# Minibinder edits against a bacterial tautomerase family protein

Target, a tautomerase family protein from Bacteria: MPYINVRLMEDVLTPEQKQTIAEGITETLVRVIGEPIRGATWVLIDDIRSGQLVIGGDALTTDGVKQLLGSVPAAV

Starting minibinder: DEEDKFYFMEIELTDDVDEEEKAKYAAKIKDLKYDFNSYVEVKKKGDRLTLTIFAESGEPDELIKEPLDDFEKVVKVLKQ

This is the structural model for those sequences.
Amino acid sequence: MPYINVRLMEDVLTPEQKQTIAEGITETLVRVIGEPIRGATWVLIDDIRSGQLVIGGDALTTDGVKQLLGSVPAAV
Amino acid sequence: DEEDKFYFMEIELTDDVDEEEKAKYAAKIKDLKYDFNSYVEVKKKGDRLTLTIFAESGEPDELIKEPLDDFEKVVKVLKQ
Repeated sequence: MPYINVRLMEDVLTPEQKQTIAEGITETLVRVIGEPIRGATWVLIDDIRSGQLVIGGDALTTDGVKQLLGSVPAAV
Repeated sequence: DEEDKFYFMEIELTDDVDEEEKAKYAAKIKDLKYDFNSYVEVKKKGDRLTLTIFAESGEPDELIKEPLDDFEKVVKVLKQ
């Protein structure tokens, strides 16, 4: 039974956009695997509040996520 | 200036598969060589496959379309 968990920082997508991506995930599985998978597909969307994902002791905010993307090669 | 958008998507594909099928999934994630629309990381954790997408876009359609396109690429590889 496919279980998809979508985790994103709050305010990345509107509620309408979240519904669209959840439906899109389901339709993608149906297109690739077949119609029987539709009824067995679970999509859970979890919002992460800004500042409530902590990496290396630093809380991520919208600005912090932006800087993290710019420094990914340096972090590893 | 601060309107860069970021998200990640964790996809857990769980299935009642024997150990041979689990080994096939592990091999497929090691060989994943698609050109993705955004930064995509694929990791195996035990019997689970985690797909993480770090994406940002100023275009509403691309915020939805790009992750879905990348998701389809992964699902096609795993199906084979």

All structures and binding outcomes described here were computed rather than measured.

## The binder's loops, strand 1 and helix 2

Trial 1 combined E2M, F6W and M9Q and was predicted to strongly destabilize the complex relative to the starting design, the initial reference. The binder's loop residue Phe6 had rested on target Met9 and Val65, and its strand 1 residue Met9 on target Val6 and Ile25; Glu2 had no regular partner. The variant could not be placed reliably. Polar glutamine may suit that nonpolar patch poorly, but no edit was isolated.

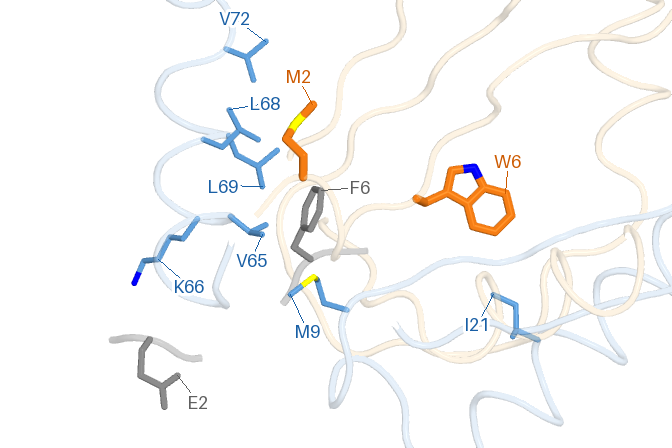
F6W and E2M laid onto the earlier pose near target Met9, Val65 and Leu69, with old side chains gray, new ones orange and target residues blue. Here and below, any dashes link polar atoms that lie close in one sampled model; the text follows the consensus of the predictions, so the two can differ.

In trial 2, D4E, I64T, V75L and K79Q together were predicted to destabilize the complex. Binder Asp4 had formed a salt bridge with target Lys66. In helix 2, Ile64 had met target Gln17 and Thr20, Val75 had lain against target Leu29, Val32 and Ile33, and Lys79 had hydrogen-bonded to the target's Val32 backbone. The new pose was too uncertain to show which change mattered.

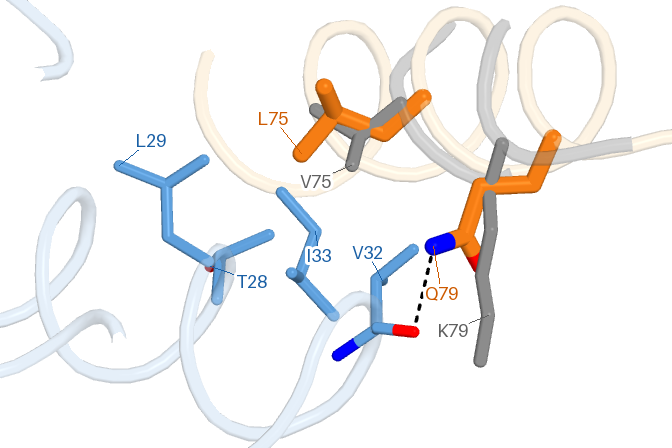
V75L and K79Q beside target Leu29, Val32 and Ile33.

G58K, in trial 3, was predicted to stabilize the complex and became the reference. Neither residue at this loop position consistently reached the target, so the effect was presumably indirect. The pose shifted: binder Glu10 gained a backbone hydrogen bond with target Arg7 and binder Phe8 reached target Met9, while contacts with target Leu8, Ile25 and Val65 loosened.

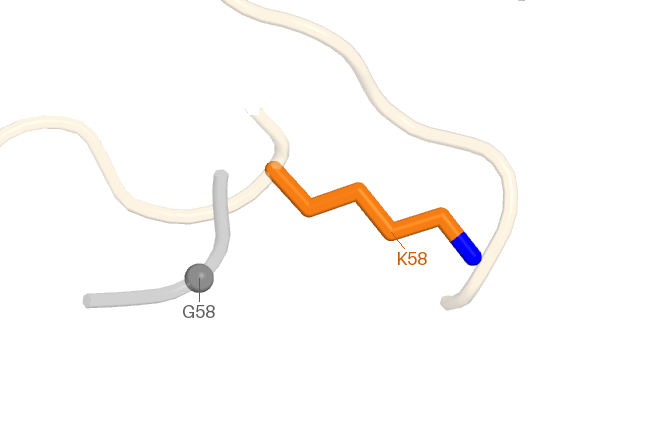
G58K, with the old binder laid onto the new pose and no target residue close enough to draw.

Trial 4 introduced E10P, with a large predicted destabilization. In strand 1, binder Glu10 had held target Arg7 through both a backbone hydrogen bond and a salt bridge. Proline lacks an amide hydrogen and fits strands poorly, so it probably disturbed the pairing, although no dependable pose emerged.

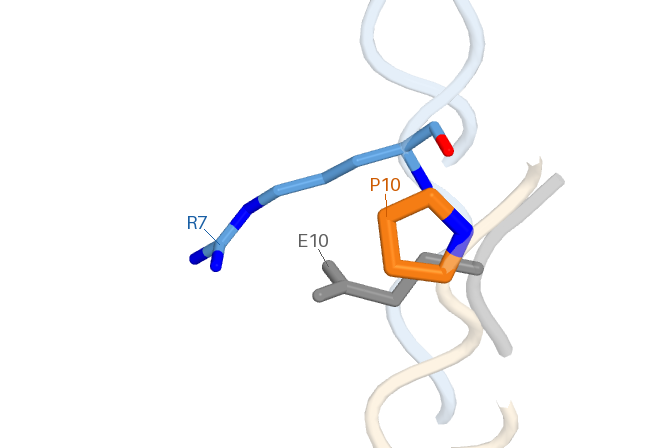
E10P beside target Arg7.

M9L, in trial 5, left predicted stability about the same and was not kept. Binder Met9 had spanned target Val6, Leu8 and Ile21, whereas the shorter leucine reached only Val6. New contacts farther along the strand, including binder Ile11 with target Ile25, may have compensated.

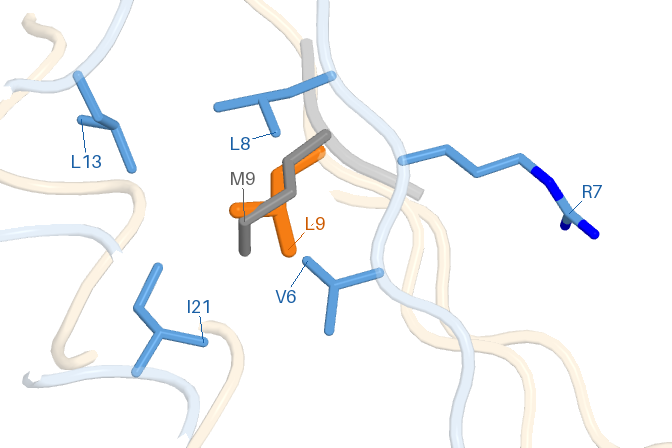
M9L near target Val6, Leu8 and Ile21.

Trial 6 tested K5A, which was predicted to be neutral and was not retained. The binder's loop lysine had only grazed target Asp63, and alanine found no lasting partner, suggesting that this side chain contributed little.

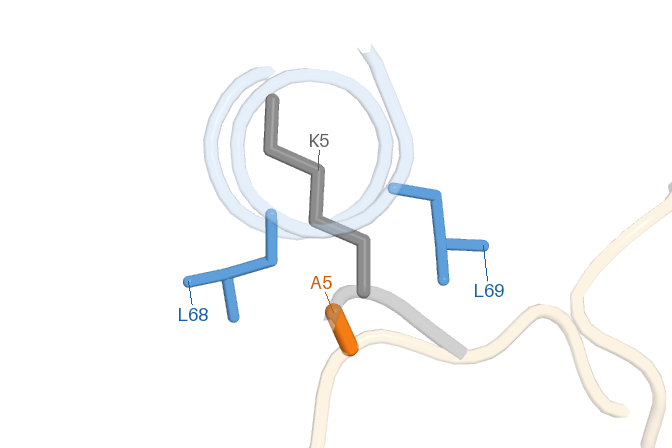
K5A near target Leu68 and Leu69, with the old binder laid onto the new pose.

## Helix 2 and the interface margins

In trial 7, V75T was predicted to destabilize the complex. Binder Val75 had sat against target Leu29, Val32 and Ile33, but threonine retained only Val32, and binder Ile64 lost target Thr20. Because valine and threonine are similar in size, the likely cause was a hydroxyl group replacing a methyl in a hydrophobic patch.

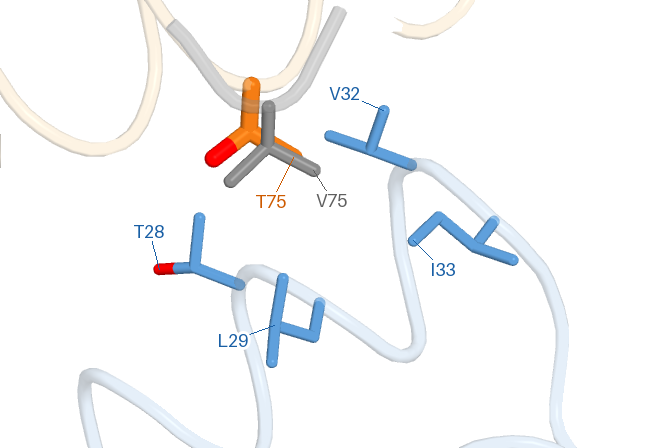
V75T facing target Leu29, Val32 and Ile33.

Trial 8 brought together F6Y, L63Y and E72D, which were predicted to destabilize the complex greatly. Binder Phe6 and Leu63 had made only glancing contacts, while Glu72 in helix 2 had leaned on target Thr28 and Val32 and formed a salt bridge with target Arg31. Shorter aspartate might not reach that arginine, but the pose was unresolved and the edits were not separated.

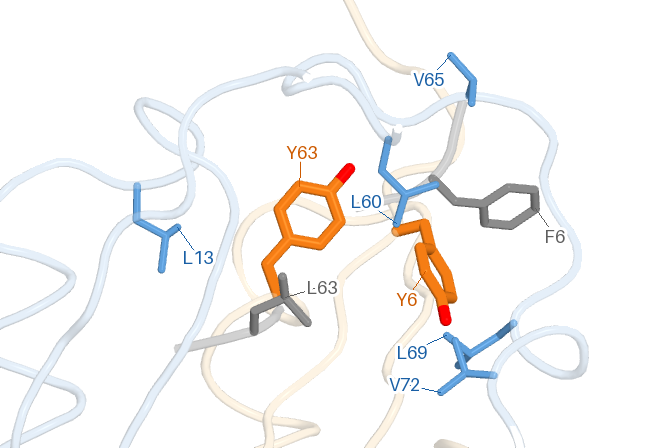
F6Y and L63Y laid onto the earlier pose near target Leu13, Leu60 and Val65.

Stabilization was predicted for Y39E in trial 9, and it joined the reference. Tyr39, in binder strand 2, had no persistent target contact, and glutamate merely brushed target Gly70. Binder Leu13 gained contact with target Pro2, but these small differences did not clearly explain the result.

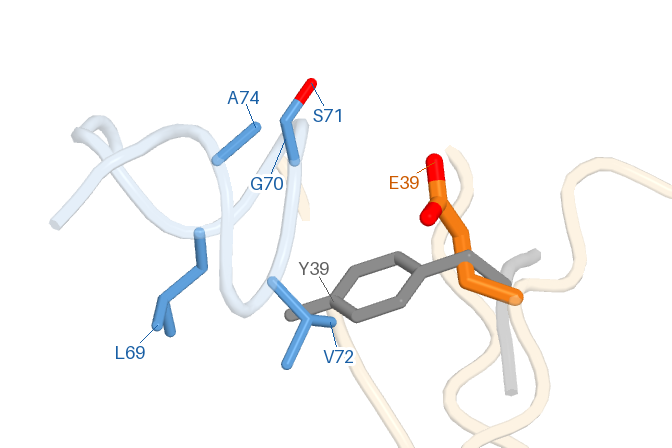
Y39E near target Leu69, Gly70 and Ser71.

In trial 10, D1S, D15M and S57A were jointly predicted to stabilize the complex, and all were carried forward. Binder position 1 lost a hydrogen bond with target Lys66, position 15 remained in slight contact with target Met1 and Pro2, and position 57 stayed out of contact. Elsewhere, binder Tyr7 gained target Gly64 and binder Pro60 gained target Val12, while binder Ile64 lost target Leu13. No single edit could be credited.

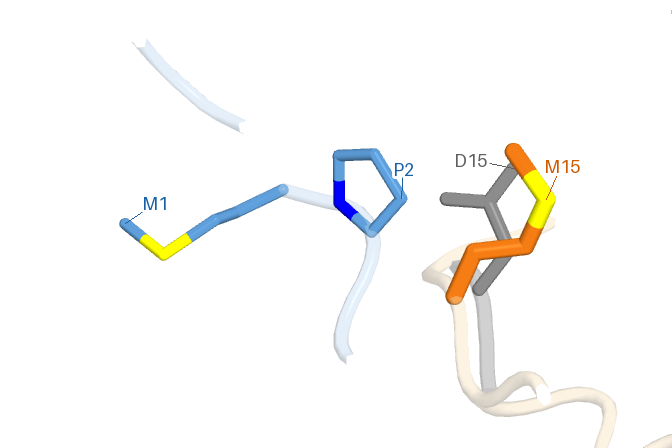
D15M beside target Met1 and Pro2.

## The paired strands and the target's C-terminal region

F8K, in trial 11, was predicted to destabilize the complex. In binder strand 1, Phe8 had nestled among target Met9, Ile48, Leu53 and Val65; lysine only skimmed target Arg7, Leu8 and Leu69. Binder Phe6 also lost its hold on target residues 65 to 67. A flexible, charged side chain was probably a poor substitute for a ring in this hydrophobic pocket.

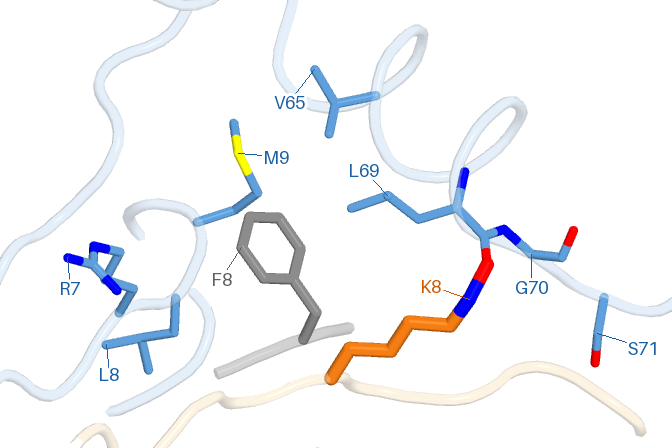
F8K near target Arg7, Leu8, Met9 and Val65.

Predicted stability was essentially unchanged by F54Y in trial 12, and the reference stood. In binder strand 3, Phe54 had touched target Val72, whereas tyrosine had no steady partner, suggesting that this contact was dispensable.

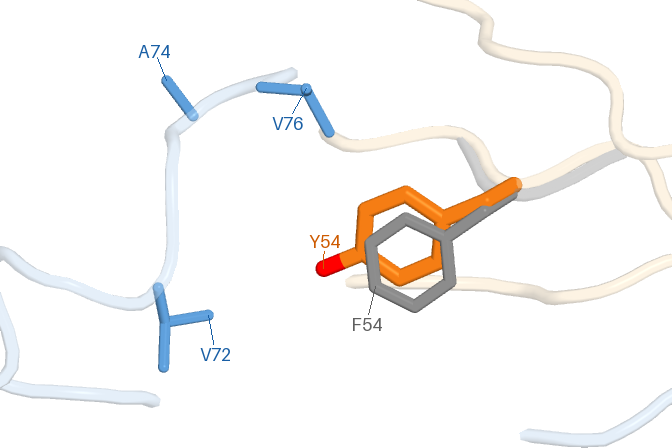
F54Y near target Val72, Ala74 and Val76.

Trial 13 applied E10P to the updated reference and was predicted to destabilize the complex. Proline kept a backbone hydrogen bond with target Arg7, presumably through its carbonyl, but lost the salt bridge and glutamate's contacts with target Ala75 and Val76. Binder Phe8 also lost target Met9, consistent with proline disturbing the surrounding strand.

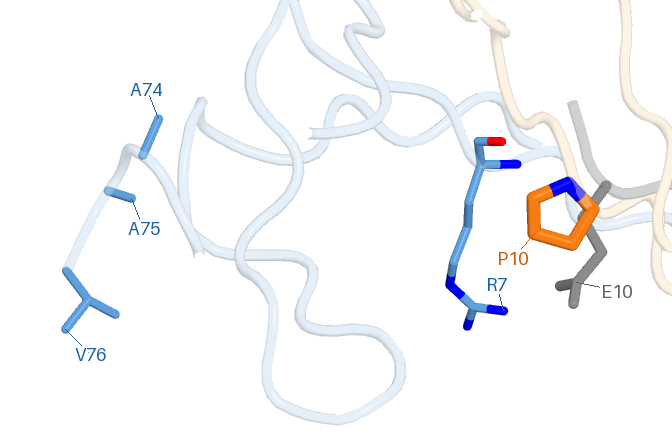
E10P near target Arg7, Ala75 and Val76.

In trial 14, F6H, E12R, E72I and K76L were together predicted to destabilize the complex. Binder Glu12 had formed a salt bridge with target Arg7; arginine kept the backbone bond to target Asn5 but set a like charge beside Arg7. Binder Ile72 lost target Arg31 and Val32, and His6 kept only a backbone bond to target Val65, while Leu76 still met target Val32. Repulsion and lost contacts were both plausible causes.

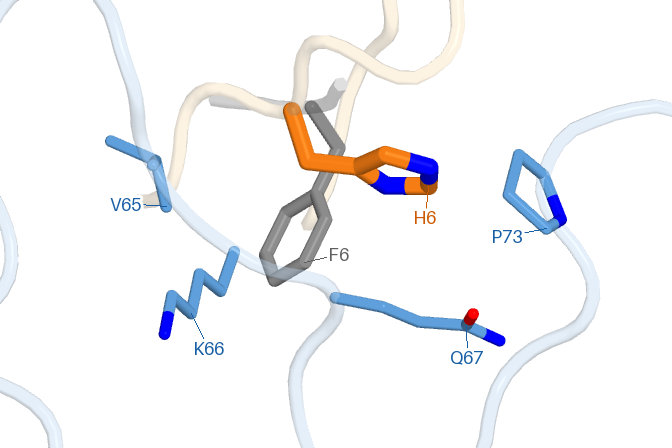
F6H beside target Val65, Lys66 and Gln67.

E39L made no appreciable difference to predicted stability in trial 15 and was not adopted. Binder Glu39 had lightly touched target Leu69, and leucine made no sustained contact. The earlier gain from Y39E may therefore have owed more to removing tyrosine than to adding charge.

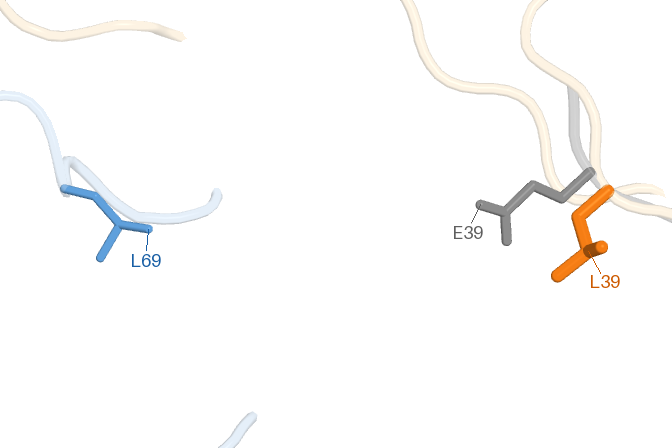
E39L near target Leu69.

Trial 16 combined E10F, E12I, T14L and E72Y, and the complex was predicted to be severely destabilized. Binder Glu10, Glu12 and Thr14 had paired through their backbones with target Arg7, Asn5 and Tyr3. The edits removed the acids that had bridged to target Arg7 and Arg31, a possible cause, though the binder's placement was too uncertain to confirm it.

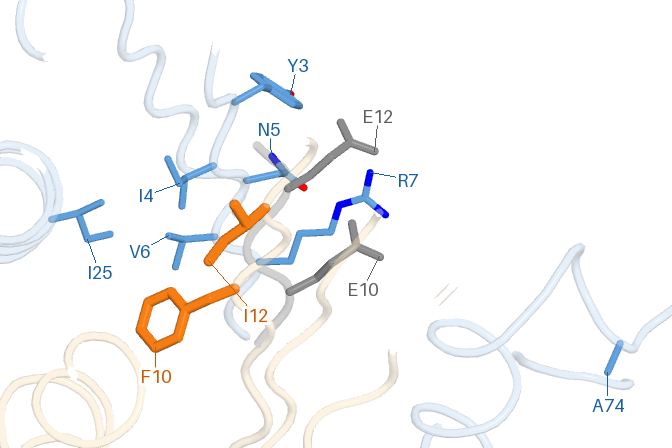
E10F and E12I alongside target Tyr3, Asn5 and Arg7.

In trial 17, E10Q, D18P and F54Y left predicted stability roughly level and were not kept. Binder Gln10 preserved the backbone bond to target Arg7 and replaced the salt bridge with a hydrogen bond; Pro18 and Tyr54 had no regular target contacts. Charge at position 10 thus appeared dispensable with Glu12 present, which suggested that proline's cost lay in the backbone.

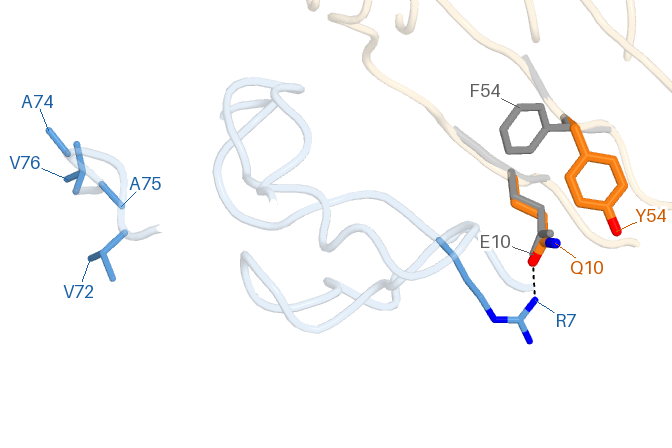
E10Q and F54Y near target Arg7, Val72 and Val76.

Trial 18 introduced E3L, F6P, D47K and K79R, which were predicted to stabilize the complex and were retained. Binder Pro6 exchanged phenylalanine's contacts with target residues 65 to 67 for target Leu68 and Leu69, and binder Tyr7 moved from target Gly64 onto Val65, Lys66 and Leu69. Binder Leu3 grazed target Leu68, Lys47 made no steady contact, and Arg79 stayed against target Val32 without lysine's hydrogen bond. The rearranged nonpolar contacts may have helped, but no edit was tested alone.

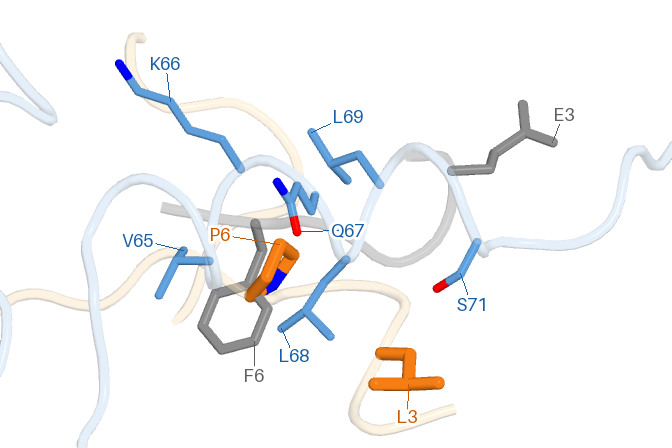
F6P and E3L near target Val65, Leu68 and Leu69.

## The resulting interface

The best design carried D1S, E3L, F6P, D15M, Y39E, D47K, S57A, G58K and K79R. It had a confidently modelled interface and was predicted to form a far more stable complex than the starting design.

Final sequence: SELDKPYFMEIELTMDVDEEEKAKYAAKIKDLKYDFNSEVEVKKKGKRLTLTIFAEAKEPDELIKEPLDDFEKVVKVLRQ

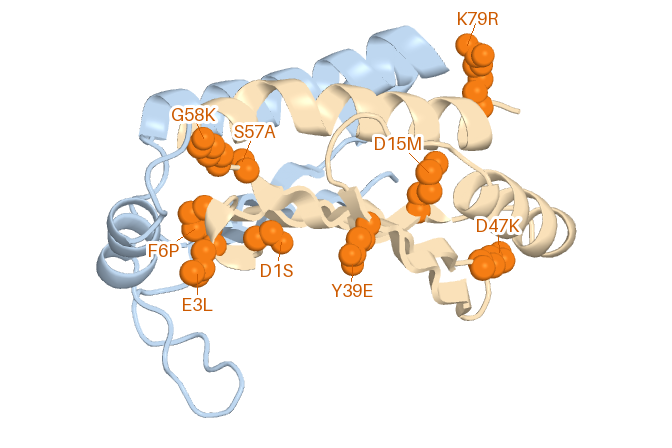
The final complex, with the target pale blue, the binder pale orange and side chains that differ from the start as orange spheres.

The predictions favored a binder strand whose positions 10, 12 and 14 paired with target Arg7, Asn5 and Tyr3. Position 10 suited glutamate or apparently glutamine, and Glu12 supplied a complementary charge for target Arg7. Hydrophobic side chains accompanied this pairing: Phe8 in the pocket of target Met9, Ile48, Leu53 and Leu60, and methionine or leucine at position 9 against target Val6. Binder Pro6 and Tyr7 covered the target's helix from Val65 to Leu69.

On helix 2, the favored designs kept nonpolar Leu68, Phe71 and Val75 against the target's helix from Gly24 to Ile33, with Glu72 bridging to target Arg31. Lysine at binder position 58 and glutamate or leucine at position 39 were also favored, despite little direct contact.

The predictions argued against proline at position 10, lysine at position 8 and threonine at position 75. With less certainty, because these edits came only in combinations, they also disfavored arginine at position 12 and replacing Glu72.